Interviewer: What is the target, and where does the antibody sit?

Designer: It is a CdiI immunity protein domain-containing protein from Streptomycetaceae, possibly just one domain of it. The antibody Fv covers a site made mostly of loops.

Interviewer: The target sequence is: MRGCDVPYHLRFFFEYGVDHTPLWPGPPAAPDVDSPYGSPCELERLPISPAIRAELERLCAWYQSSLDWDYPPDPSPWPAEQWELFGQQADAVLETLRHELGDGWVVMDLRKPS

The starting Fv is: VH: QVQLQESGPGLVKPSETLSLTCTVSGFSVKDFMKHWVRQAPGKGLEWLGVINGPVKTAYNTPFTSRLTISVDTSKNQFSLKLSSVTAADTAVYYCARSFQGALEHWGQGTLVTVSS VL: EIVLTQSPDFQSVTPKEKVTITCRASQSVDDELHWYQQKPDQSPKLLIKHASELESGIPSRFSGSGSGTDFTLTINSLEAEDAATYYCQQSYKLLSTFGQGTKLEIK

Co-folded model of the target and the binder:
């Protein structure tokens, strides 16, 4: 049995086709969170403010535009500067998210370097 | 547990439309990139196309005029329609879900034979 | 279109040997190259993702290496159950492609 000091874990990364949350359950996962194997975390189930939820959703939706759906043979339409800007904003929201969740949570940044 | 299961007719006449459904469980069909892949008898794997979420699609170039992939969120299914089929479209058809680009989960496959 | 060319097309192998299969891409795919095993009458199974990450539940005798255009799948001590066809697949572009396959048979 883990002690009361063992925090719940969230994994932080963006996934194509998941446009509403970049958060995925641990292990160890909180009891109210979706399956650790199959589904991302629903943001409304986390103890976070509407402001941080909206920002996470915005970044997820923005990430989807990094694929060229209008001309699929082309590489990503994002230049290096846009990847950098996205990364900076993701870094900022991750910092705010960690602060809001507090000591009961560990948010693991598992984003791949672009 | 993530599962995918293909269903549809095993025999289709030439010039008609091949129609298959993939029923998914363990995730919402409106999420993730979902793929169709086929394999002609004795041949290799051929990627057909993808649907991202419920709306955005991309199709392998030879199929852009004949292939439609769509989602039915109420049934947690996604579907493939391939029009104007010929004997060259005889294959085992797989549905699959990717995660970070890798096709981690596959259906069992269903053989479709195009024959008069 | 990114073409993936595997070598060899076919190999007859002795148990306990080290087996190496290559996949060469017509242009860089960074590390977005994945390996699948397909046994007769079965669906493909993911073995290696992102060039070198072993999928959960896959035996450690399988390993992958490479980046850019040249990739290798290695089976360090072949077992009889490893007789199968192996495919590489790139996800670097939205239009994904597979290699032509490498069939391994047991001598």
């Amino acid at each position: 049995m883990r002690g009361c000091d063992v925090p719940y874990h969230l994994r932080f990364f963006f996934e194509y086709g998941v446009d509403h949350t970049p958060l995925w359950p641990g292990p160890p996962a909180a009891p109210d969170v979706d399956s650790p194997y199959g589904s991302p975390c629903e943001l409304e189930r986390l103890p976070i403010s509407p402001a941080i939820r909206a920002e996470l959703e915005r970044l997820c939706a923005w990430y989807q535009s990094s694929l060229d759906w209008d001309y699929p043979p082309d590489p990503s339409p994002w230049p290096a500067e846009q990847w950098e800007l996205f990364g900076q904003q993701a870094d900022a929201v991750l910092e705010t998210l960690r602060h809001e969740l507090g000591d009961g949570w560990v948010v693991m940044d598992l984003r791949k370097p672009s | 547990q993530v599962q995918l299961q293909e269903s549809g007719p095993g025999l289709v006449k030439p010039s008609e439309t091949l129609s298959l459904t993939c029923t998914v469980s363990g995730f919402s069909v409106k999420d993730f990139m979902k793929h169709w892949v086929r394999q002609a008898p004795g041949k290799g794997l051929e990627w057909l196309g993808v649907i991202n979420g419920p709306v955005k699609t991309a199709y392998n170039t030879p199929f852009t005029s004949r292939l439609t992939i769509s989602v039915d969120t109420s049934k947690n299914q996604f579907s493939l329609k391939l029009s104007s089929v010929t004997a060259a479209d005889t294959a085992v058809y797989y549905c699959a879900r990717s995660f970070q680009g890798a096709l981690e989960h596959w259906g069992q496959g269903t053989l479709v034979t195009v024959s008069s | 279109e990114i073409v993936l060319t595997q070598s060899p097309d076919f190999q007859s192998v002795t148990p306990k040997e080290k087996v190496t299969i290559t996949c060469r891409a017509s242009q860089s795919v960074d590390d977005e190259l994945h390996w699948y095993q397909q046994k007769p009458d079965q669906s493909p199974k993911l073995l290696i993702k992102h060039a070198s990450e072993l999928e959960s539940g896959i035996p450690s005798r399988f390993s992958g290496s490479g980046s850019g255009t040249d990739f290798t799948l290695t089976i360090n001590s072949l077992e009889a159950e490893d007789a199968a066809t192996y495919y590489c697949q790139q996800s670097y572009k939205l239009l994904s492609t597979f290699g032509q396959g490498t069939k391994l048979e047991i001598k």

How should we read the variants?

Designer: H: and L: mark the heavy and light chains, target residues have no prefix, and numbering is sequential along each chain. Structures and outcomes are computed, with effects judged by a prediction model's scoring of the interface rather than lab measurement.

Interviewer: What does H:F32L do in CDR-H1?

Designer: Predicted affinity falls. Phenylalanine lies against E15, V18 and W24. Leucine keeps V18 and the backbone hydrogen bond with G17 but loses the other two, probably because it is too small.

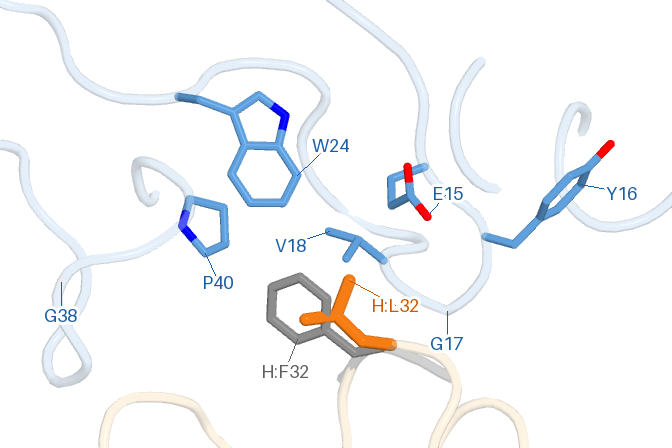
H:F32L near E15, V18 and W24, with the old side chain gray, the new one orange and target residues blue. Only one of the repeated predictions is pictured each time, with dashes for its possible hydrogen bonds; the text goes by what most predictions agree on, which may be fewer bonds.

Interviewer: And L:L95M, in CDR-L3?

Designer: It is inferior to the start by the score. Leucine rests on P72 and P73. Methionine cannot be placed reliably, so the cause is uncertain.

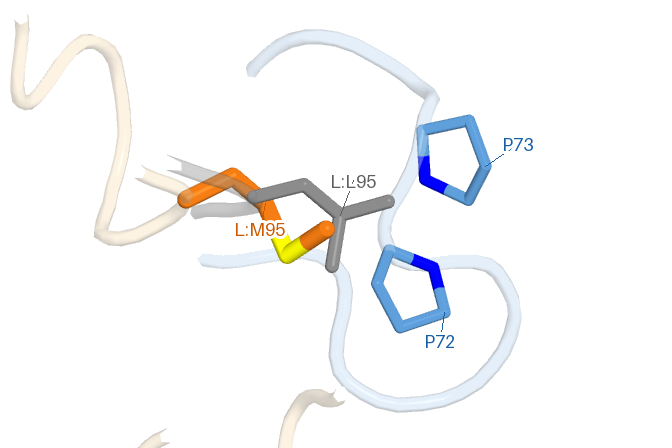
L:L95M beside P72 and P73, with the variant overlaid on the earlier pose.

Interviewer: What about H:G101E, in CDR-H3?

Designer: Predicted affinity rises, making this the current lead. Glycine has no stable contact, whereas glutamate meets Y16, and neighbouring H:Q100 gains hydrogen bonds to E15 and the F14 backbone. An acidic residue here may help position the loop.

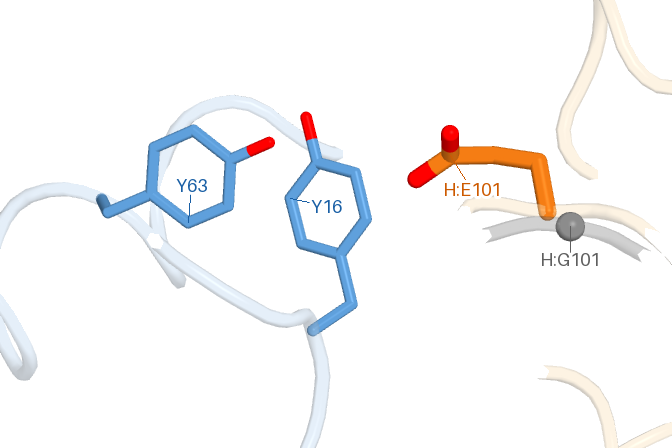
H:G101E with Y16 and Y63.

Interviewer: How does H:F27V fare in CDR-H1?

Designer: By the score, it is inferior. Valine adds a backbone hydrogen bond with Y37 where phenylalanine has no lasting contact. However, H:F32 loses E15, G17 and V18, and H:D31 approaches the like-charged E42, which together probably outweigh the gain.

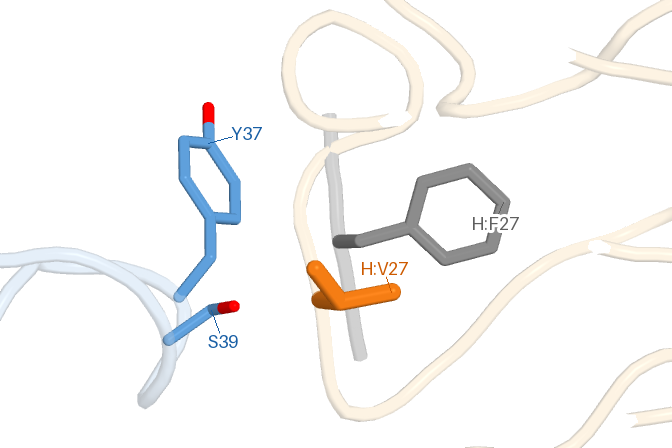
H:F27V with Y37 and S39.

Interviewer: What if H:E101D shortens the CDR-H3 acid?

Designer: Predicted affinity is about unchanged, and glutamate stays. Aspartate only grazes E15 and Y16, and H:Q100 loses its bond to F14. Charge may therefore matter more here than close packing against Y16.

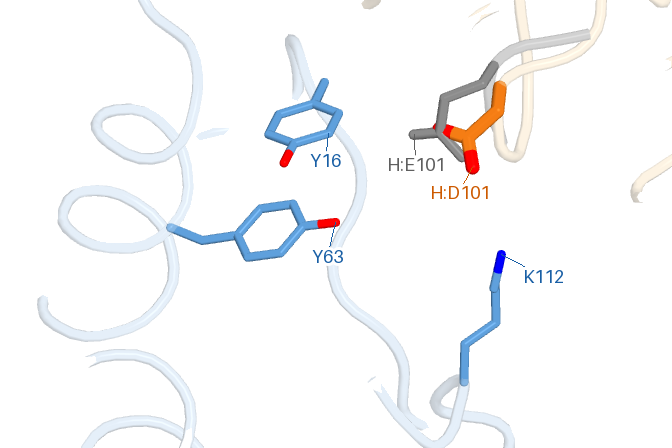
H:E101D with Y16, Y63 and K112.

Interviewer: And H:A58G, in CDR-H2?

Designer: This variant is inferior by the score. Removing the methyl group removes contact with W69 and P72. Farther away, H:Q100 loses hydrogen bonds and L:H50 leaves K112, suggesting that this small side chain helps seat the whole Fv.

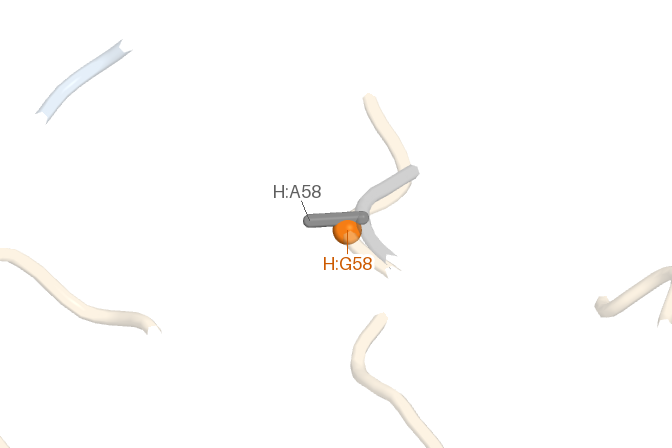
H:A58G, with the earlier binder overlaid on the new pose and no target residue close enough to draw.

Interviewer: What happens with L:Y92P, in CDR-L3?

Designer: Predicted affinity falls. Tyrosine brushes P75, and proline brushes P73 instead. Heavy-chain contacts with E15, L67 and W69 also disappear, so proline's constrained backbone may shift how the antibody sits.

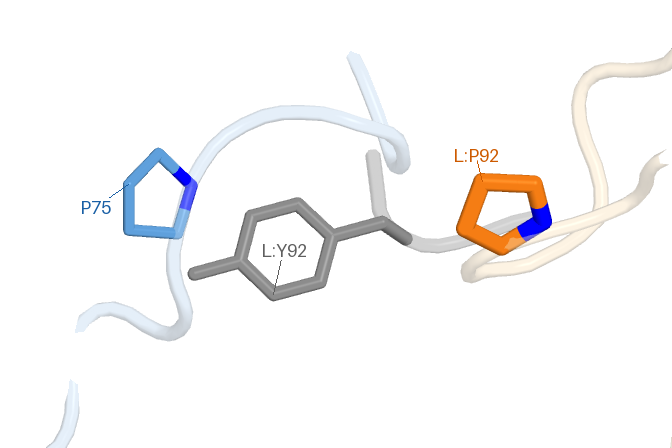
L:Y92P beside P75.

Interviewer: What about H:M33L, in CDR-H1?

Designer: Predicted affinity rises sharply, and the mutation joins H:G101E in the current lead. Leucine retains methionine's contacts with Y16 and W69 but gives up L67. Elsewhere, H:N52 loses its hydrogen bond to G17, while L:L95 gains a backbone one with P72. The less flexible, branched side chain may fit the aromatic rings better, though the contacts alone don't explain so large an effect.

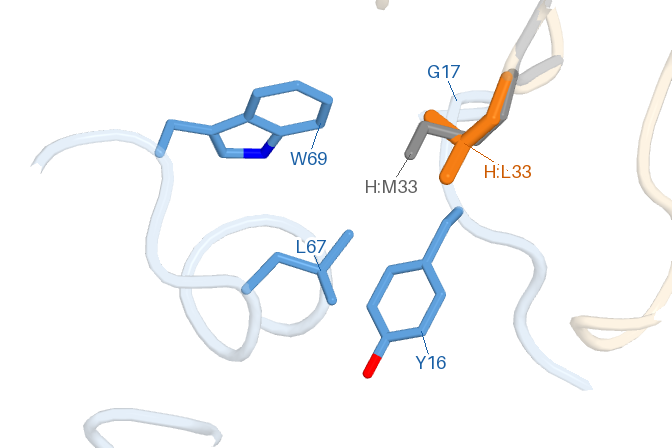
H:M33L among Y16, G17, L67 and W69.

Interviewer: And H:G26Y, in the same loop?

Designer: It is far inferior by the score. Tyrosine presses against Y37, which glycine hardly reaches, but H:F32 loses E15, and both H:V50 and H:A58 lose W69. Bulk at this edge may displace the central contacts.

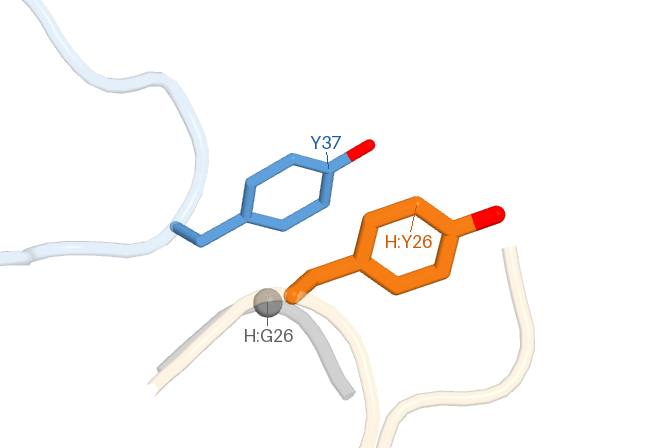
H:G26Y beside Y37, with the earlier binder overlaid on the new pose.

Interviewer: How does H:Q100N do in CDR-H3?

Designer: Predicted affinity falls. Glutamine touches F13 and hydrogen-bonds through its side chain to E15 and the F14 backbone. Asparagine keeps only the bond from its own backbone to E15, apparently being a carbon too short for the rest.

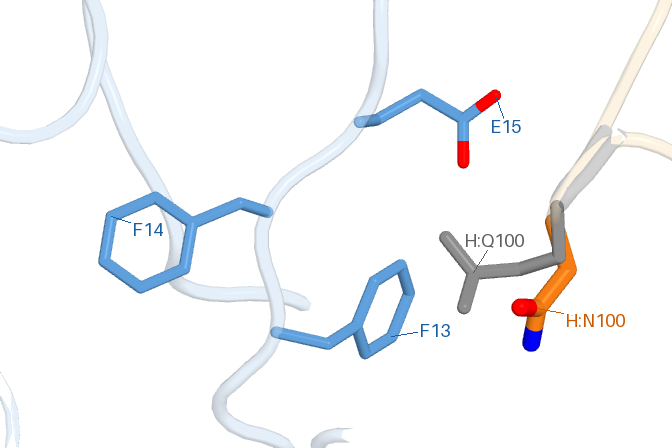
H:Q100N with F13, F14 and E15.

Interviewer: What does L:H50K do in CDR-L2?

Designer: The score is about level, so histidine stays. Lysine drops histidine's contact with K112, and a salt bridge to K112 passes from L:E32 to L:E53. That exchange may offset the loss.

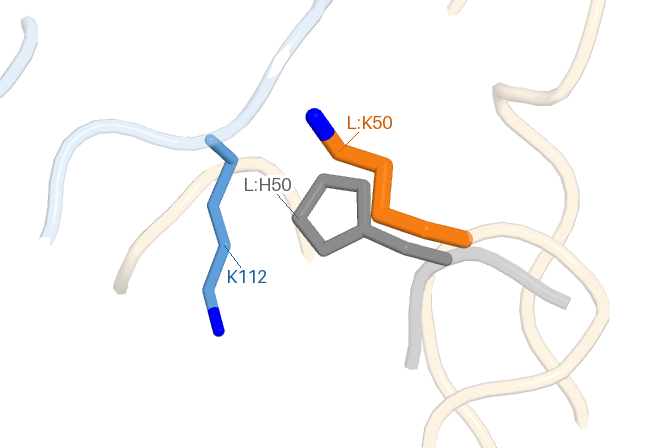
L:H50K beside K112.

Interviewer: Back in CDR-H3, what about H:E101P?

Designer: By the score, it is inferior to the current lead. Proline contacts Y16 as glutamate does, so the contacts offer no explanation. Losing the negative charge is a plausible cause, consistent with aspartate being tolerated and glycine doing less well.

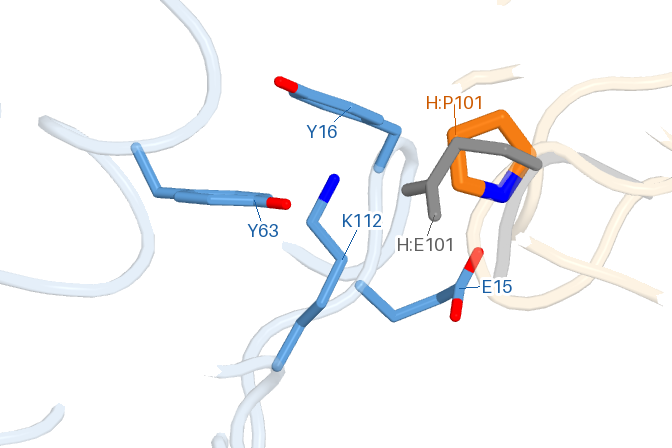
H:E101P with E15, Y16, Y63 and K112.

Interviewer: And H:F32I, in CDR-H1?

Designer: Predicted affinity falls steeply. Isoleucine loses W24 and the G17 backbone bond, and merely skims E15 through V18. H:F99 and H:Q100 lose contacts too. Branching next to the backbone may disturb the G17 bond, which leucine preserves.

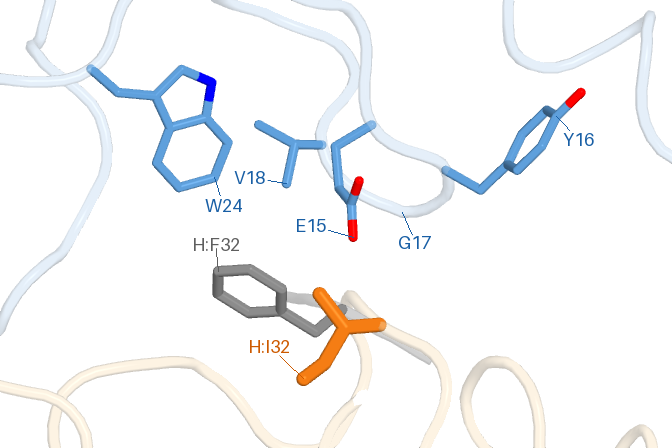
H:F32I with E15, Y16, G17, V18 and W24.

Interviewer: What comes of H:Q100Y, in CDR-H3?

Designer: It is inferior by the score. Tyrosine keeps F13 and the backbone bond to E15, reaches K112 and hydrogen-bonds to the L110 backbone. Like asparagine, though, it lacks glutamine's side-chain bonds to F14 and E15, which seem worth more than the additions.

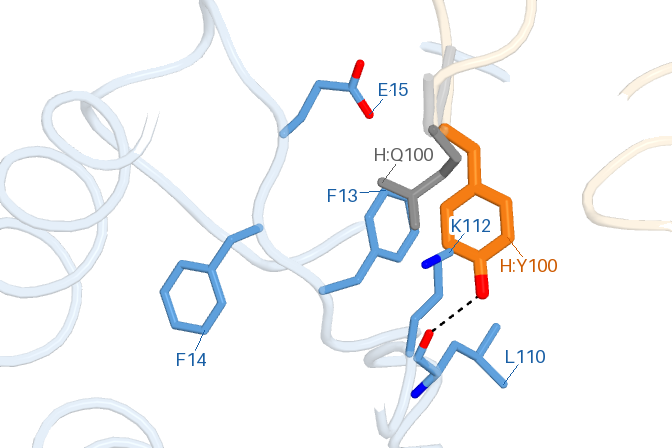
H:Q100Y with F13, F14, E15, L110 and K112.

Interviewer: And next door, H:F99M?

Designer: Here predicted affinity falls. Methionine still meets F13 and W24 but misses E15, and H:A58 slips off W69. A flat ring probably fills this aromatic patch better than a flexible chain.

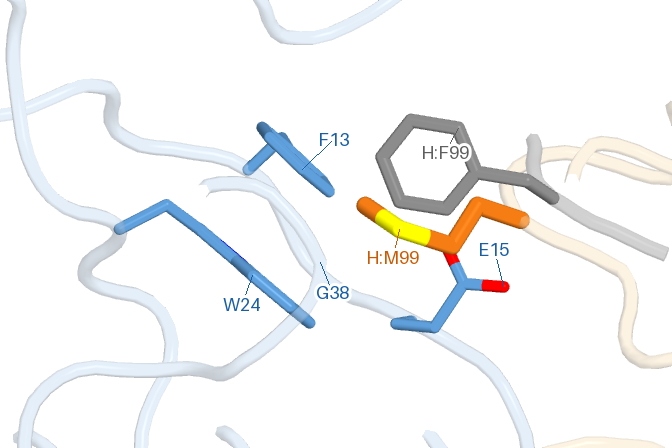
H:F99M with F13, E15 and W24.

Interviewer: How about L:K93T, in CDR-L3?

Designer: That variant is superior by the score and becomes the current lead. Threonine gives up lysine's hydrogen bond to the P73 backbone but still lies along P73, D74 and P75. Adjacent L:L94 gains a backbone bond with P72, so the compact side chain may let the two loops pair more closely.

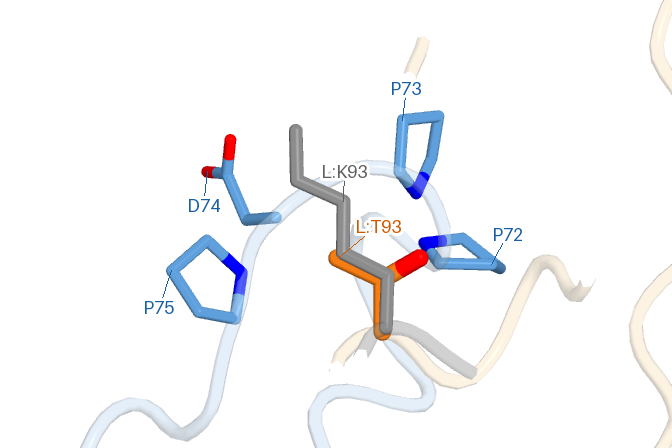
L:K93T along P72, P73, D74 and P75.

Interviewer: What does H:F32W do in CDR-H1?

Designer: Predicted affinity falls, although tryptophan keeps phenylalanine's contacts with E15, G17, V18 and W24. H:D31 now sits near D19, so the larger ring may push two negative charges together.

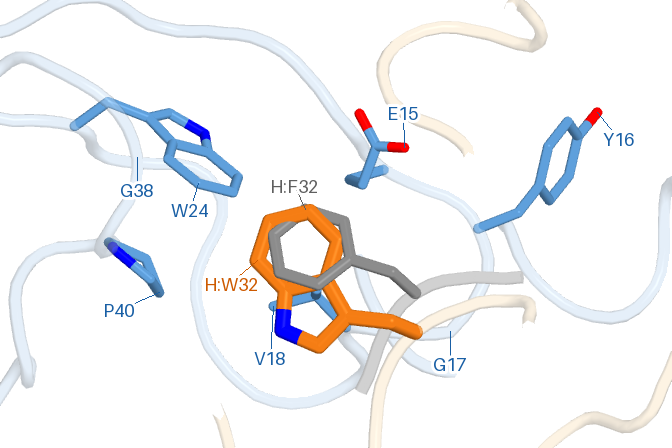
H:F32W with E15, G17, V18 and W24.

Interviewer: Which design is best overall?

Designer: The one carrying H:M33L/H:G101E/L:K93T. Its predicted affinity is far above the start's, and its interface is modelled with confidence. Its sequence is: VH: QVQLQESGPGLVKPSETLSLTCTVSGFSVKDFLKHWVRQAPGKGLEWLGVINGPVKTAYNTPFTSRLTISVDTSKNQFSLKLSSVTAADTAVYYCARSFQEALEHWGQGTLVTVSS VL: EIVLTQSPDFQSVTPKEKVTITCRASQSVDDELHWYQQKPDQSPKLLIKHASELESGIPSRFSGSGSGTDFTLTINSLEAEDAATYYCQQSYTLLSTFGQGTKLEIK

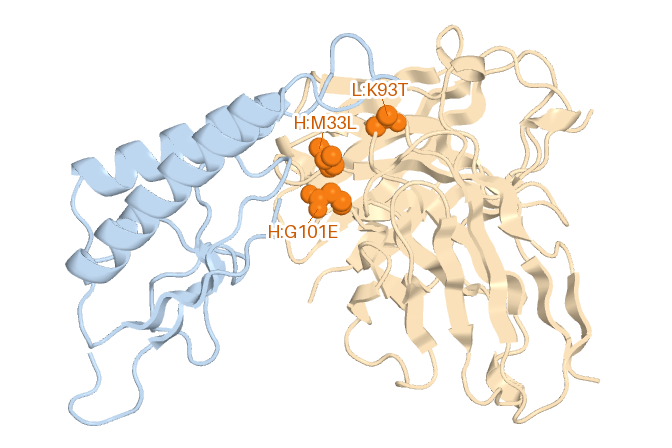
The whole final complex, with the target pale blue, the binder pale orange and the side chains of H:M33L/H:G101E/L:K93T as orange spheres.

Interviewer: So what does this target want from a binder?

Designer: The predictions favor a close fit on two patches. Around F13 through V18 and W24, they prefer phenylalanine at H:32 and H:99, glutamine at H:100 for its hydrogen bonds, and an acid at H:101. Leucine at H:33 spans from Y16 to W69 in the second patch.

There, W69 and the prolines beyond it suit nonpolar side chains such as H:V50, H:A58, L:L94 and L:L95, with a compact threonine at L:93 and backbone bonds from CDR-L3 to P72. Off to the side, the acids L:D31 and L:E32 pair with K112.

The predictions argue against bulk at H:26, shrinking H:F27 or H:A58, resizing H:F32 or H:Q100, methionine at H:99 or L:95, and proline at H:101 or L:92. They also suggest keeping H:D31 clear of the target's acids, and avoiding new contacts at the edge that cost those at the centre.